# Mutations in a minibinder designed against SpoVG

The target was septation protein SpoVG from unclassified Candidatus Omnitrophota, possibly a single domain of it.

Target sequence: MDIEVSRMFKFDGDGPVKAMADIIIEGQFAVRGFKVVSGKKGLFVGAPARQGKDGKWYDSACAITDEAKQALTATVLKAYEEDGEN

Starting minibinder: GGEDDDDDDEDAKEYVKKMNPVMDLFYQAIDLAEELESLKSRGKLSKKTAKKISKRAISLLKQAFNILQNNPKLYDAFYKEMKKLVAAIIKNQ

Predicted starting complex, target first:
Amino acid sequence: MDIEVSRMFKFDGDGPVKAMADIIIEGQFAVRGFKVVSGKKGLFVGAPARQGKDGKWYDSACAITDEAKQALTATVLKAYEEDGEN
Amino acid sequence: GGEDDDDDDEDAKEYVKKMNPVMDLFYQAIDLAEELESLKSRGKLSKKTAKKISKRAISLLKQAFNILQNNPKLYDAFYKEMKKLVAAIIKNQ
Repeated sequence: MDIEVSRMFKFDGDGPVKAMADIIIEGQFAVRGFKVVSGKKGLFVGAPARQGKDGKWYDSACAITDEAKQALTATVLKAYEEDGEN
Repeated sequence: GGEDDDDDDEDAKEYVKKMNPVMDLFYQAIDLAEELESLKSRGKLSKKTAKKISKRAISLLKQAFNILQNNPKLYDAFYKEMKKLVAAIIKNQ
């Protein structure tokens, strides 16, 4: 599965969310609002969410296989680290 | 399988929950700022359209700022990107 990062918004400060990222899947589908999150084991990628009528936040898109999750994570984190010096 | 331990970080999860509404407003403002720039670069941006889009984008950023006033760490995270958006909107008014 071909995934690329189309844009990234990096945050300053010491909070655990470090960036938001938008991706394009197979050059055809855009998904916005992935997050680069600093957890106990280091950085991971959180899925985009939308607020339901009950006030809770639900994933609006997510990888459903381990292979897709690994590819998405690797692609987003690589983009984050390549832009991280600035 | 999958990524492990991301579910164990309660502080990160709580922070994400607080960020979600601000991120939603921020994305809407980004879309409007990019629409302004796209229309301008294609020679299709009238003064009336620029004013309408700019007003909407500023309203969204004001809503985001109201949330951030009570959350200093969230404010620090977003302020640089919010400044960039305000500058881009003013440039295209």

All structures and effects on binding described here were computed, and are plausible estimates rather than measurements.

## D8Y and A77S

The first candidate, with D8Y in helix 1 and A77S in helix 3, left predicted binding about the same. Binder Asp8 had only grazed target Lys40, and tyrosine found no stable partner. Serine at 77 lay against target Gly15, whereas alanine had met Phe11. The starting design remained the reference, the best design so far.

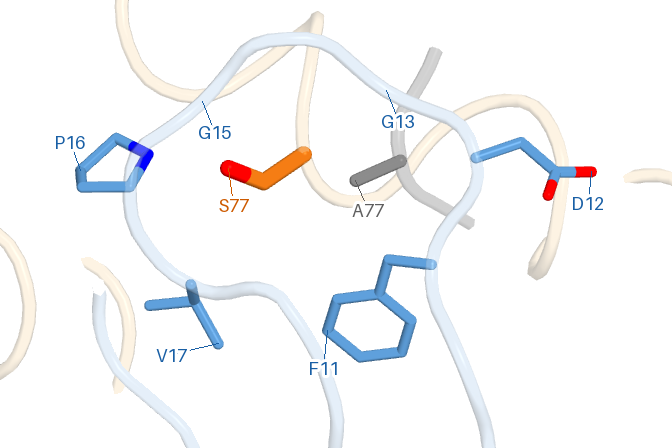
A77S near target Phe11 and Gly15, with the old side chain gray, the new one orange and target residues blue. Dashes in these pictures mark polar contacts in a single prediction; some don't hold up in repeat predictions, and the text doesn't count them.

## N20W and A77L

Combining N20W in helix 1 with A77L was predicted to weaken binding greatly. Binder Asn20 had rested on target Trp57, and Ala77 on Phe11. Both replacements added bulk and may have crowded the interface, but no reliable complex emerged to show this. Neither was kept.

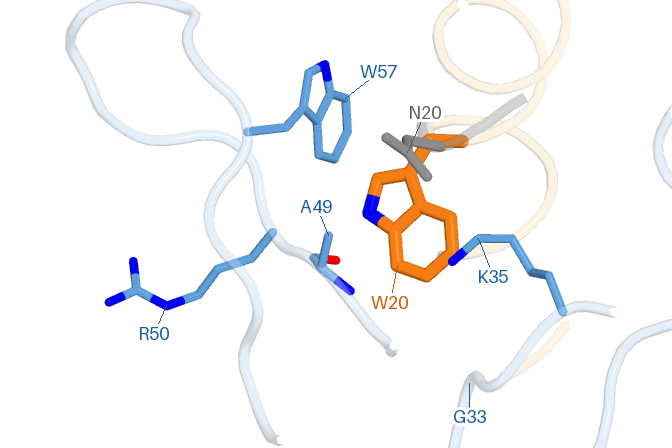
N20W beside target Lys35 and Trp57.

## V16A and A77V

The calculation disfavored V16A with A77V. Alanine shortened the helix 1 side chain that had met target Lys35, while valine placed a branched residue, less suited to helices, at the Phe11 contact. With the binding mode uncertain, either could have been responsible, and both were dropped.

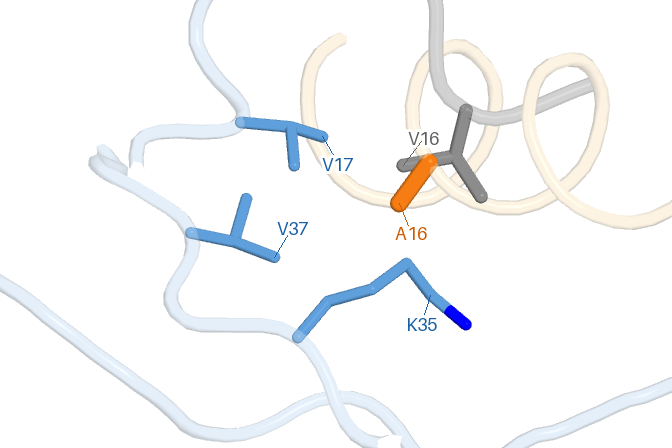
V16A near target Val17, Lys35 and Val37.

## D5E and K80R

Predicted binding was essentially unchanged by D5E in helix 1 and K80R in helix 3. Binder residue 5 lost its marginal contact with target Lys41, and Arg80, like the lysine before it, only brushed target Asp12. The reference stood.

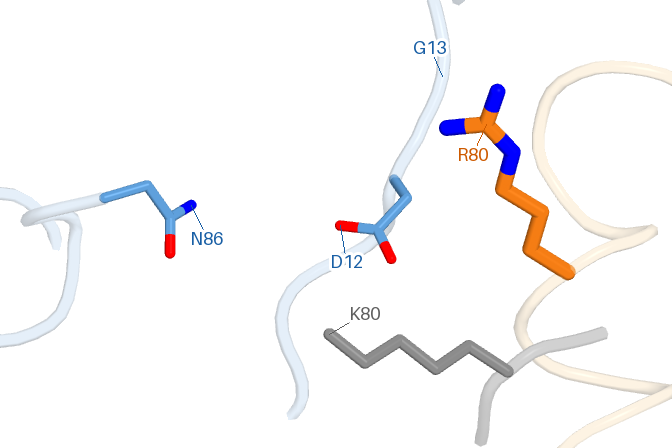
K80R near target Asp12 and Asn86.

## M19N, Y27L, K73Y and A77Y

A candidate carrying M19N and Y27L in helix 1 and K73Y and A77Y in helix 3 scored far below the reference. Binder Met19 had covered target Phe11 and Val17, a hydrophobic patch less suited to asparagine. Tyr27 had hydrogen-bonded to target Asp22 and the Gly33 backbone, which a leucine side chain cannot do. Residue 73 had lacked a partner, and 77 again grew larger beside Phe11. No dependable complex was obtained, and the set was discarded.

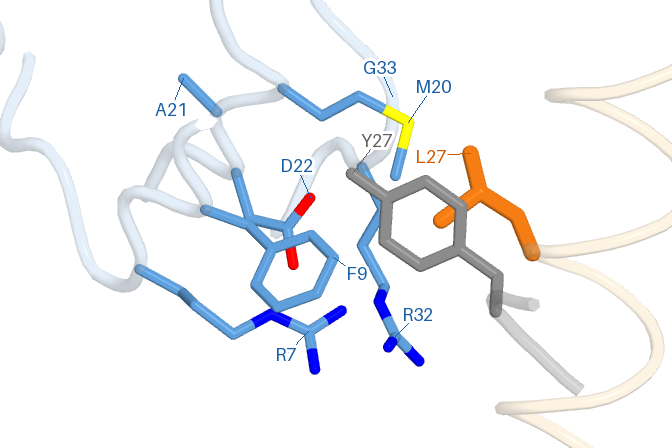
Y27L among target Met20, Asp22 and Gly33.

## D7N, V16L, K73V and D76K

Together, D7N, V16L, K73V and D76K were predicted to strengthen binding. In helix 1, the previously unengaged residue 7 reached target Phe44, and Leu16 added target Val17 to its Lys35 contact. In helix 3, Val73 only skimmed the target, but Lys76 settled against the loop at target Asp12 and Gly13. Reversing a negative charge beside an aspartate plausibly helped, as may the longer hydrophobic side chain at 16, though neither was isolated. This candidate became the reference.

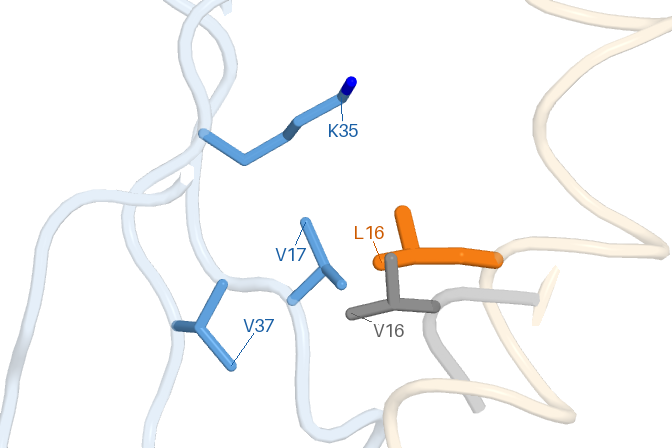
V16L near target Val17, Lys35 and Val37.

## K17R and F78L

Predicted binding was weaker with K17R in helix 1 and F78L in helix 3. Both residues retained their target partners, Trp57 and Phe11 respectively, so their own contacts did not explain the decline. Elsewhere, binder Phe26 left target Phe9, and Tyr27 lost its hydrogen bond to the target Gly33 backbone. The pair was not retained.

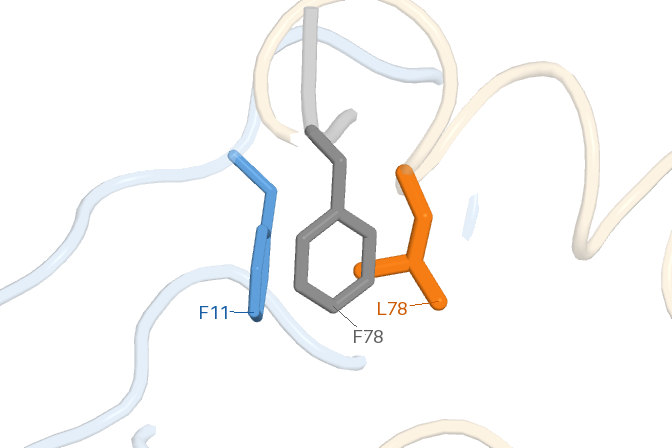
F78L beside target Phe11.

## D4Y and K80R

D4Y with K80R was favored by the calculation. Near the start of helix 1, binder Asp4 had hardly reached target Lys41, whereas tyrosine lay against the Phe44 ring. Arg80 now formed a salt bridge with target Asp12, and binder Asp8 gained a hydrogen bond to the target Lys40 backbone. Since K80R had made no evident difference alongside D5E, its value may have depended on the other mutations. Both changes entered the reference.

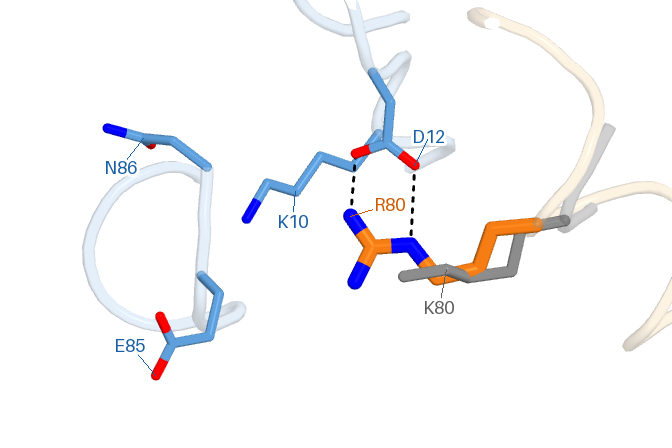
K80R near target Lys10 and Asp12.

## A12G and F26L

The helix 1 mutations A12G and F26L made predicted binding much weaker. Binder Ala12 had sat against target Val37; glycine lost that contact and barely reached Phe44. Residue 26 had no consistent partner before or after. The binder shifted, and its Asp8 lost hold of target Gly39 and Lys40. Glycine may have both removed a snug methyl group and loosened the helix. The reference was unchanged.

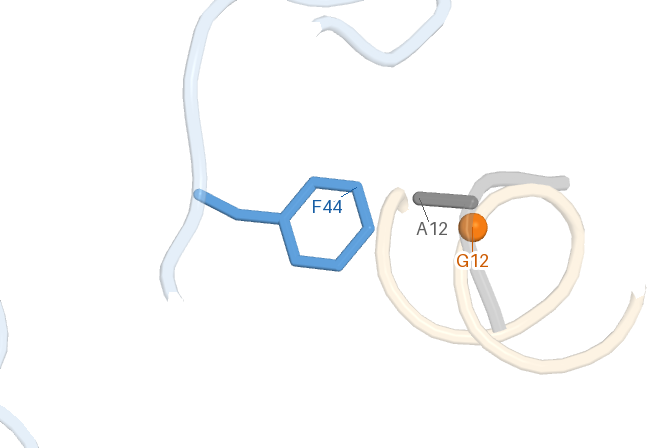
A12G near target Phe44, with the old binder laid onto the new pose.

## K13F and Y27W

K13F and Y27W, both in helix 1, were strongly disfavored by the calculation. Phenylalanine lost the contact that binder Lys13 had made with target Trp57. Trp27 still covered target Phe9, Met20 and Arg32 but lacked the tyrosine's hydrogen bond to Asp22, and the binder moved. A larger ring apparently did not compensate for the lost interactions, and the candidate was set aside.

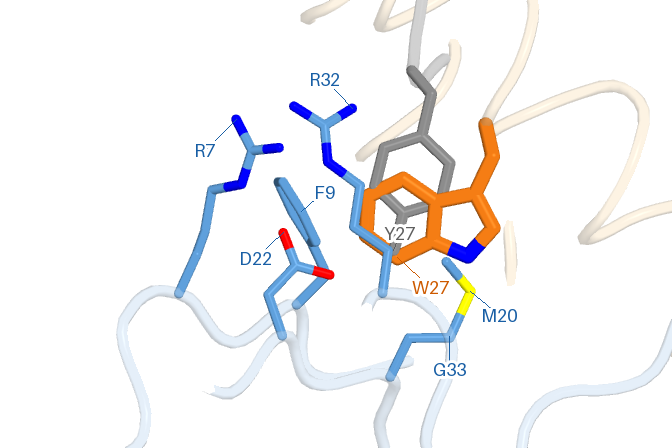
Y27W among target Phe9, Met20, Asp22 and Arg32.

## A12I, K13I, Y15Q and K17E

Mutating helix 1 with A12I, K13I, Y15Q and K17E was predicted to weaken binding sharply. Binder residue 12 moved from target Val37 to Pro16, and Ile13 lost target Trp57. Gln15 kept only Pro16 of the target Gly15–Val17 loop that tyrosine had covered. Glu17 left target Gln51 and scarcely met Trp57. The binder was displaced, probably through several of these changes, and none was carried forward.

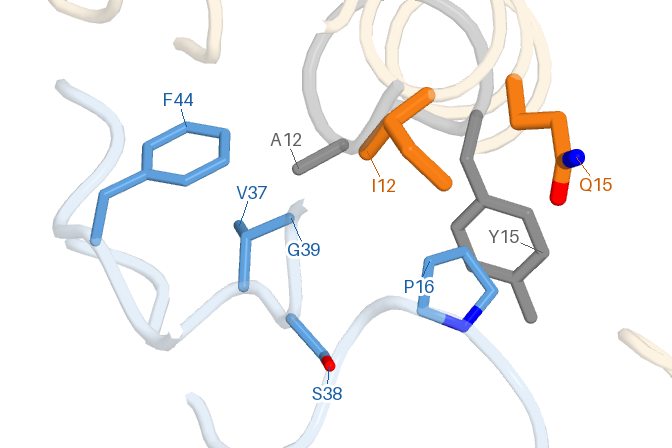
A12I and Y15Q near target Pro16 and Val37, with the old binder laid onto the new pose.

## M23V and I30A

With M23V and I30A in helix 1, predicted binding was stronger. Val23 kept the methionine's contact with target Met20 but gave up Phe11, while Ala30 retained target Phe9 and added Arg7. Binder Leu16 moved from target Val17 and Lys35 to Met20, and Lys17 gained a hydrogen bond to target Gln51. The smaller side chains may have let the helix seat better on the target's strands. This became the new reference.

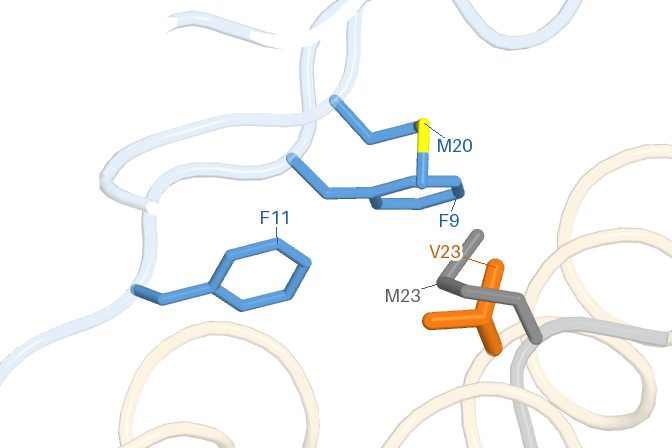
M23V near target Phe9, Phe11 and Met20.

## E14A, E34G, K76R and A77Q

The combination of E14A, E34G, K76R and A77Q scored well below the reference, a large drop. Helix 1 lost the hydrogen bond from Glu14 to target Trp57 and the salt bridge from Glu34 to target Arg7. In helix 3, Arg76 left target Gly13 and only grazed Asp12. Gln77 touched target Phe11 and Gly15 and hydrogen-bonded to the Asp12 and Val17 backbones, where alanine had made a backbone bond to Asp12. These gains seemingly did not offset the losses and an accompanying shift of the binder, so the set was dropped.

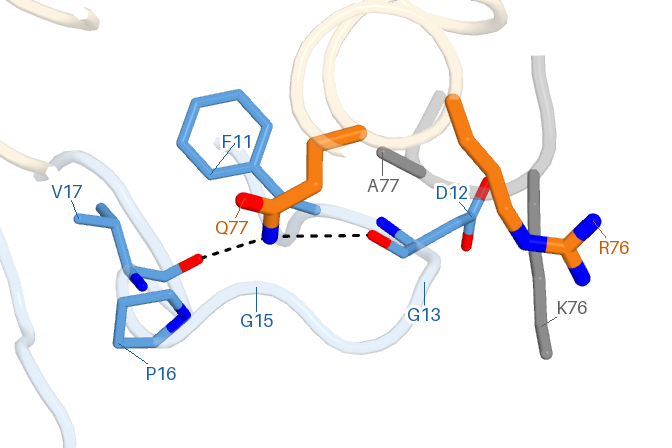
A77Q and K76R near target Phe11, Asp12, Gly13 and Val17.

## L16Y and K17I

Predicted binding became far weaker with L16Y and K17I. Binder Tyr16 met target Val17, Lys35 and Trp57 in place of Met20. Ile17 stayed on target Trp57, but its side chain could not reproduce the lysine's hydrogen bond to Gln51. Farther along helix 1, Tyr27 lost its bond to the target Gly33 backbone, suggesting a less exact fit. Neither mutation was kept.

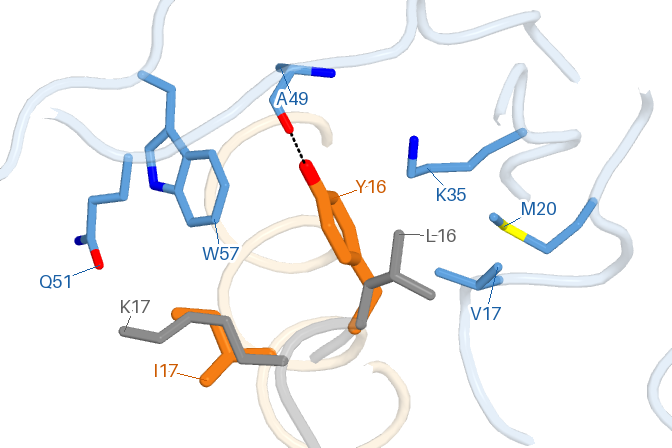
L16Y and K17I near target Met20, Lys35, Gln51 and Trp57.

## G2S and D8L

G2S and D8L, near the binder's N terminus, scored level with the reference. Ser2 reached target Trp57 and hydrogen-bonded to Asp59, where glycine had been unengaged. Leu8 exchanged the aspartate's polar bonds to target Lys40 for hydrophobic contact with Val37, while keeping Phe44. The binder shifted, with gains and losses apparently balancing, and the reference was retained.

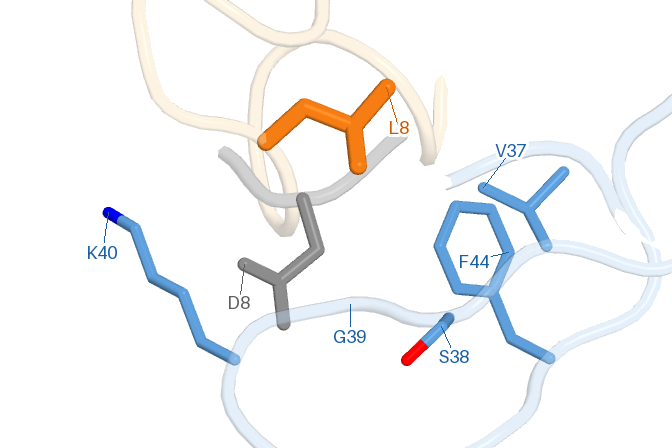
D8L near target Val37, Lys40 and Phe44.

## D9S and K13L

The calculation was largely indifferent to D9S with K13L in helix 1. Ser9 remained against target Phe44. Leu13 preserved the lysine's contacts with target Ala49 and Trp57 while losing its salt bridge to Asp59, suggesting that packing mattered more than charge here. The pair was not adopted.

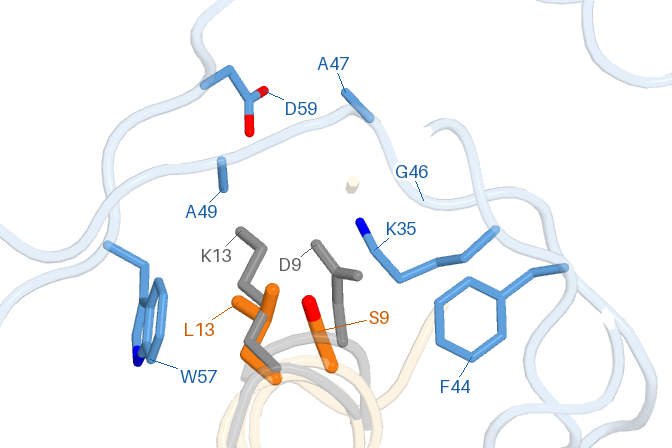
K13L and D9S near target Phe44, Ala49, Trp57 and Asp59.

## The resulting design

The best design carried D4Y, D7N, V16L, M23V, I30A, K73V, D76K and K80R. Its predicted binding was far stronger than at the start, and its interface was modelled with confidence.

Final sequence: GGEYDDNDDEDAKEYLKKMNPVVDLFYQAADLAEELESLKSRGKLSKKTAKKISKRAISLLKQAFNILQNNPVLYKAFYREMKKLVAAIIKNQ

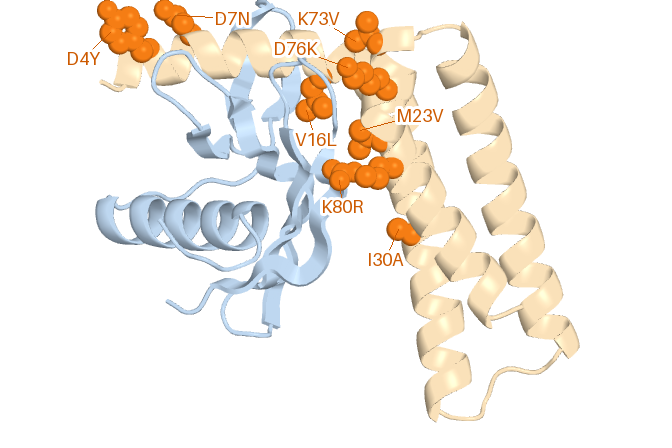
The final complex, with the target pale blue, the binder pale orange and side chains differing from the start as orange spheres.

## What the predictions favored

Because mutations came in groups, preferences at single positions remained inferences. The predictions favored a hydrophobic face on helix 1: binder Tyr15 on the target Gly15–Val17 loop, Met19 on target Phe11 and Val17, Leu16 and Val23 on Met20, and small alanines at 12 and 30 against Val37 and Phe9.

Polar contacts bordered this face. Binder Tyr27 bonded to target Asp22 and Gly33, acidic residues at 31 and 34 complemented target Arg7, and Lys17 joined target Gln51 and Trp57. Position 13 accepted lysine or leucine against Trp57, and position 8 tolerated varied side chains. In helix 3, the calculation favored basic residues at 76 and 80 near target Asp12, with Phe78 on target Phe11.

The designs to avoid, by these predictions, were those that replaced binder Ala12, Lys17 or Tyr27, put alanine or tyrosine at 16, or introduced anything larger than serine at 77.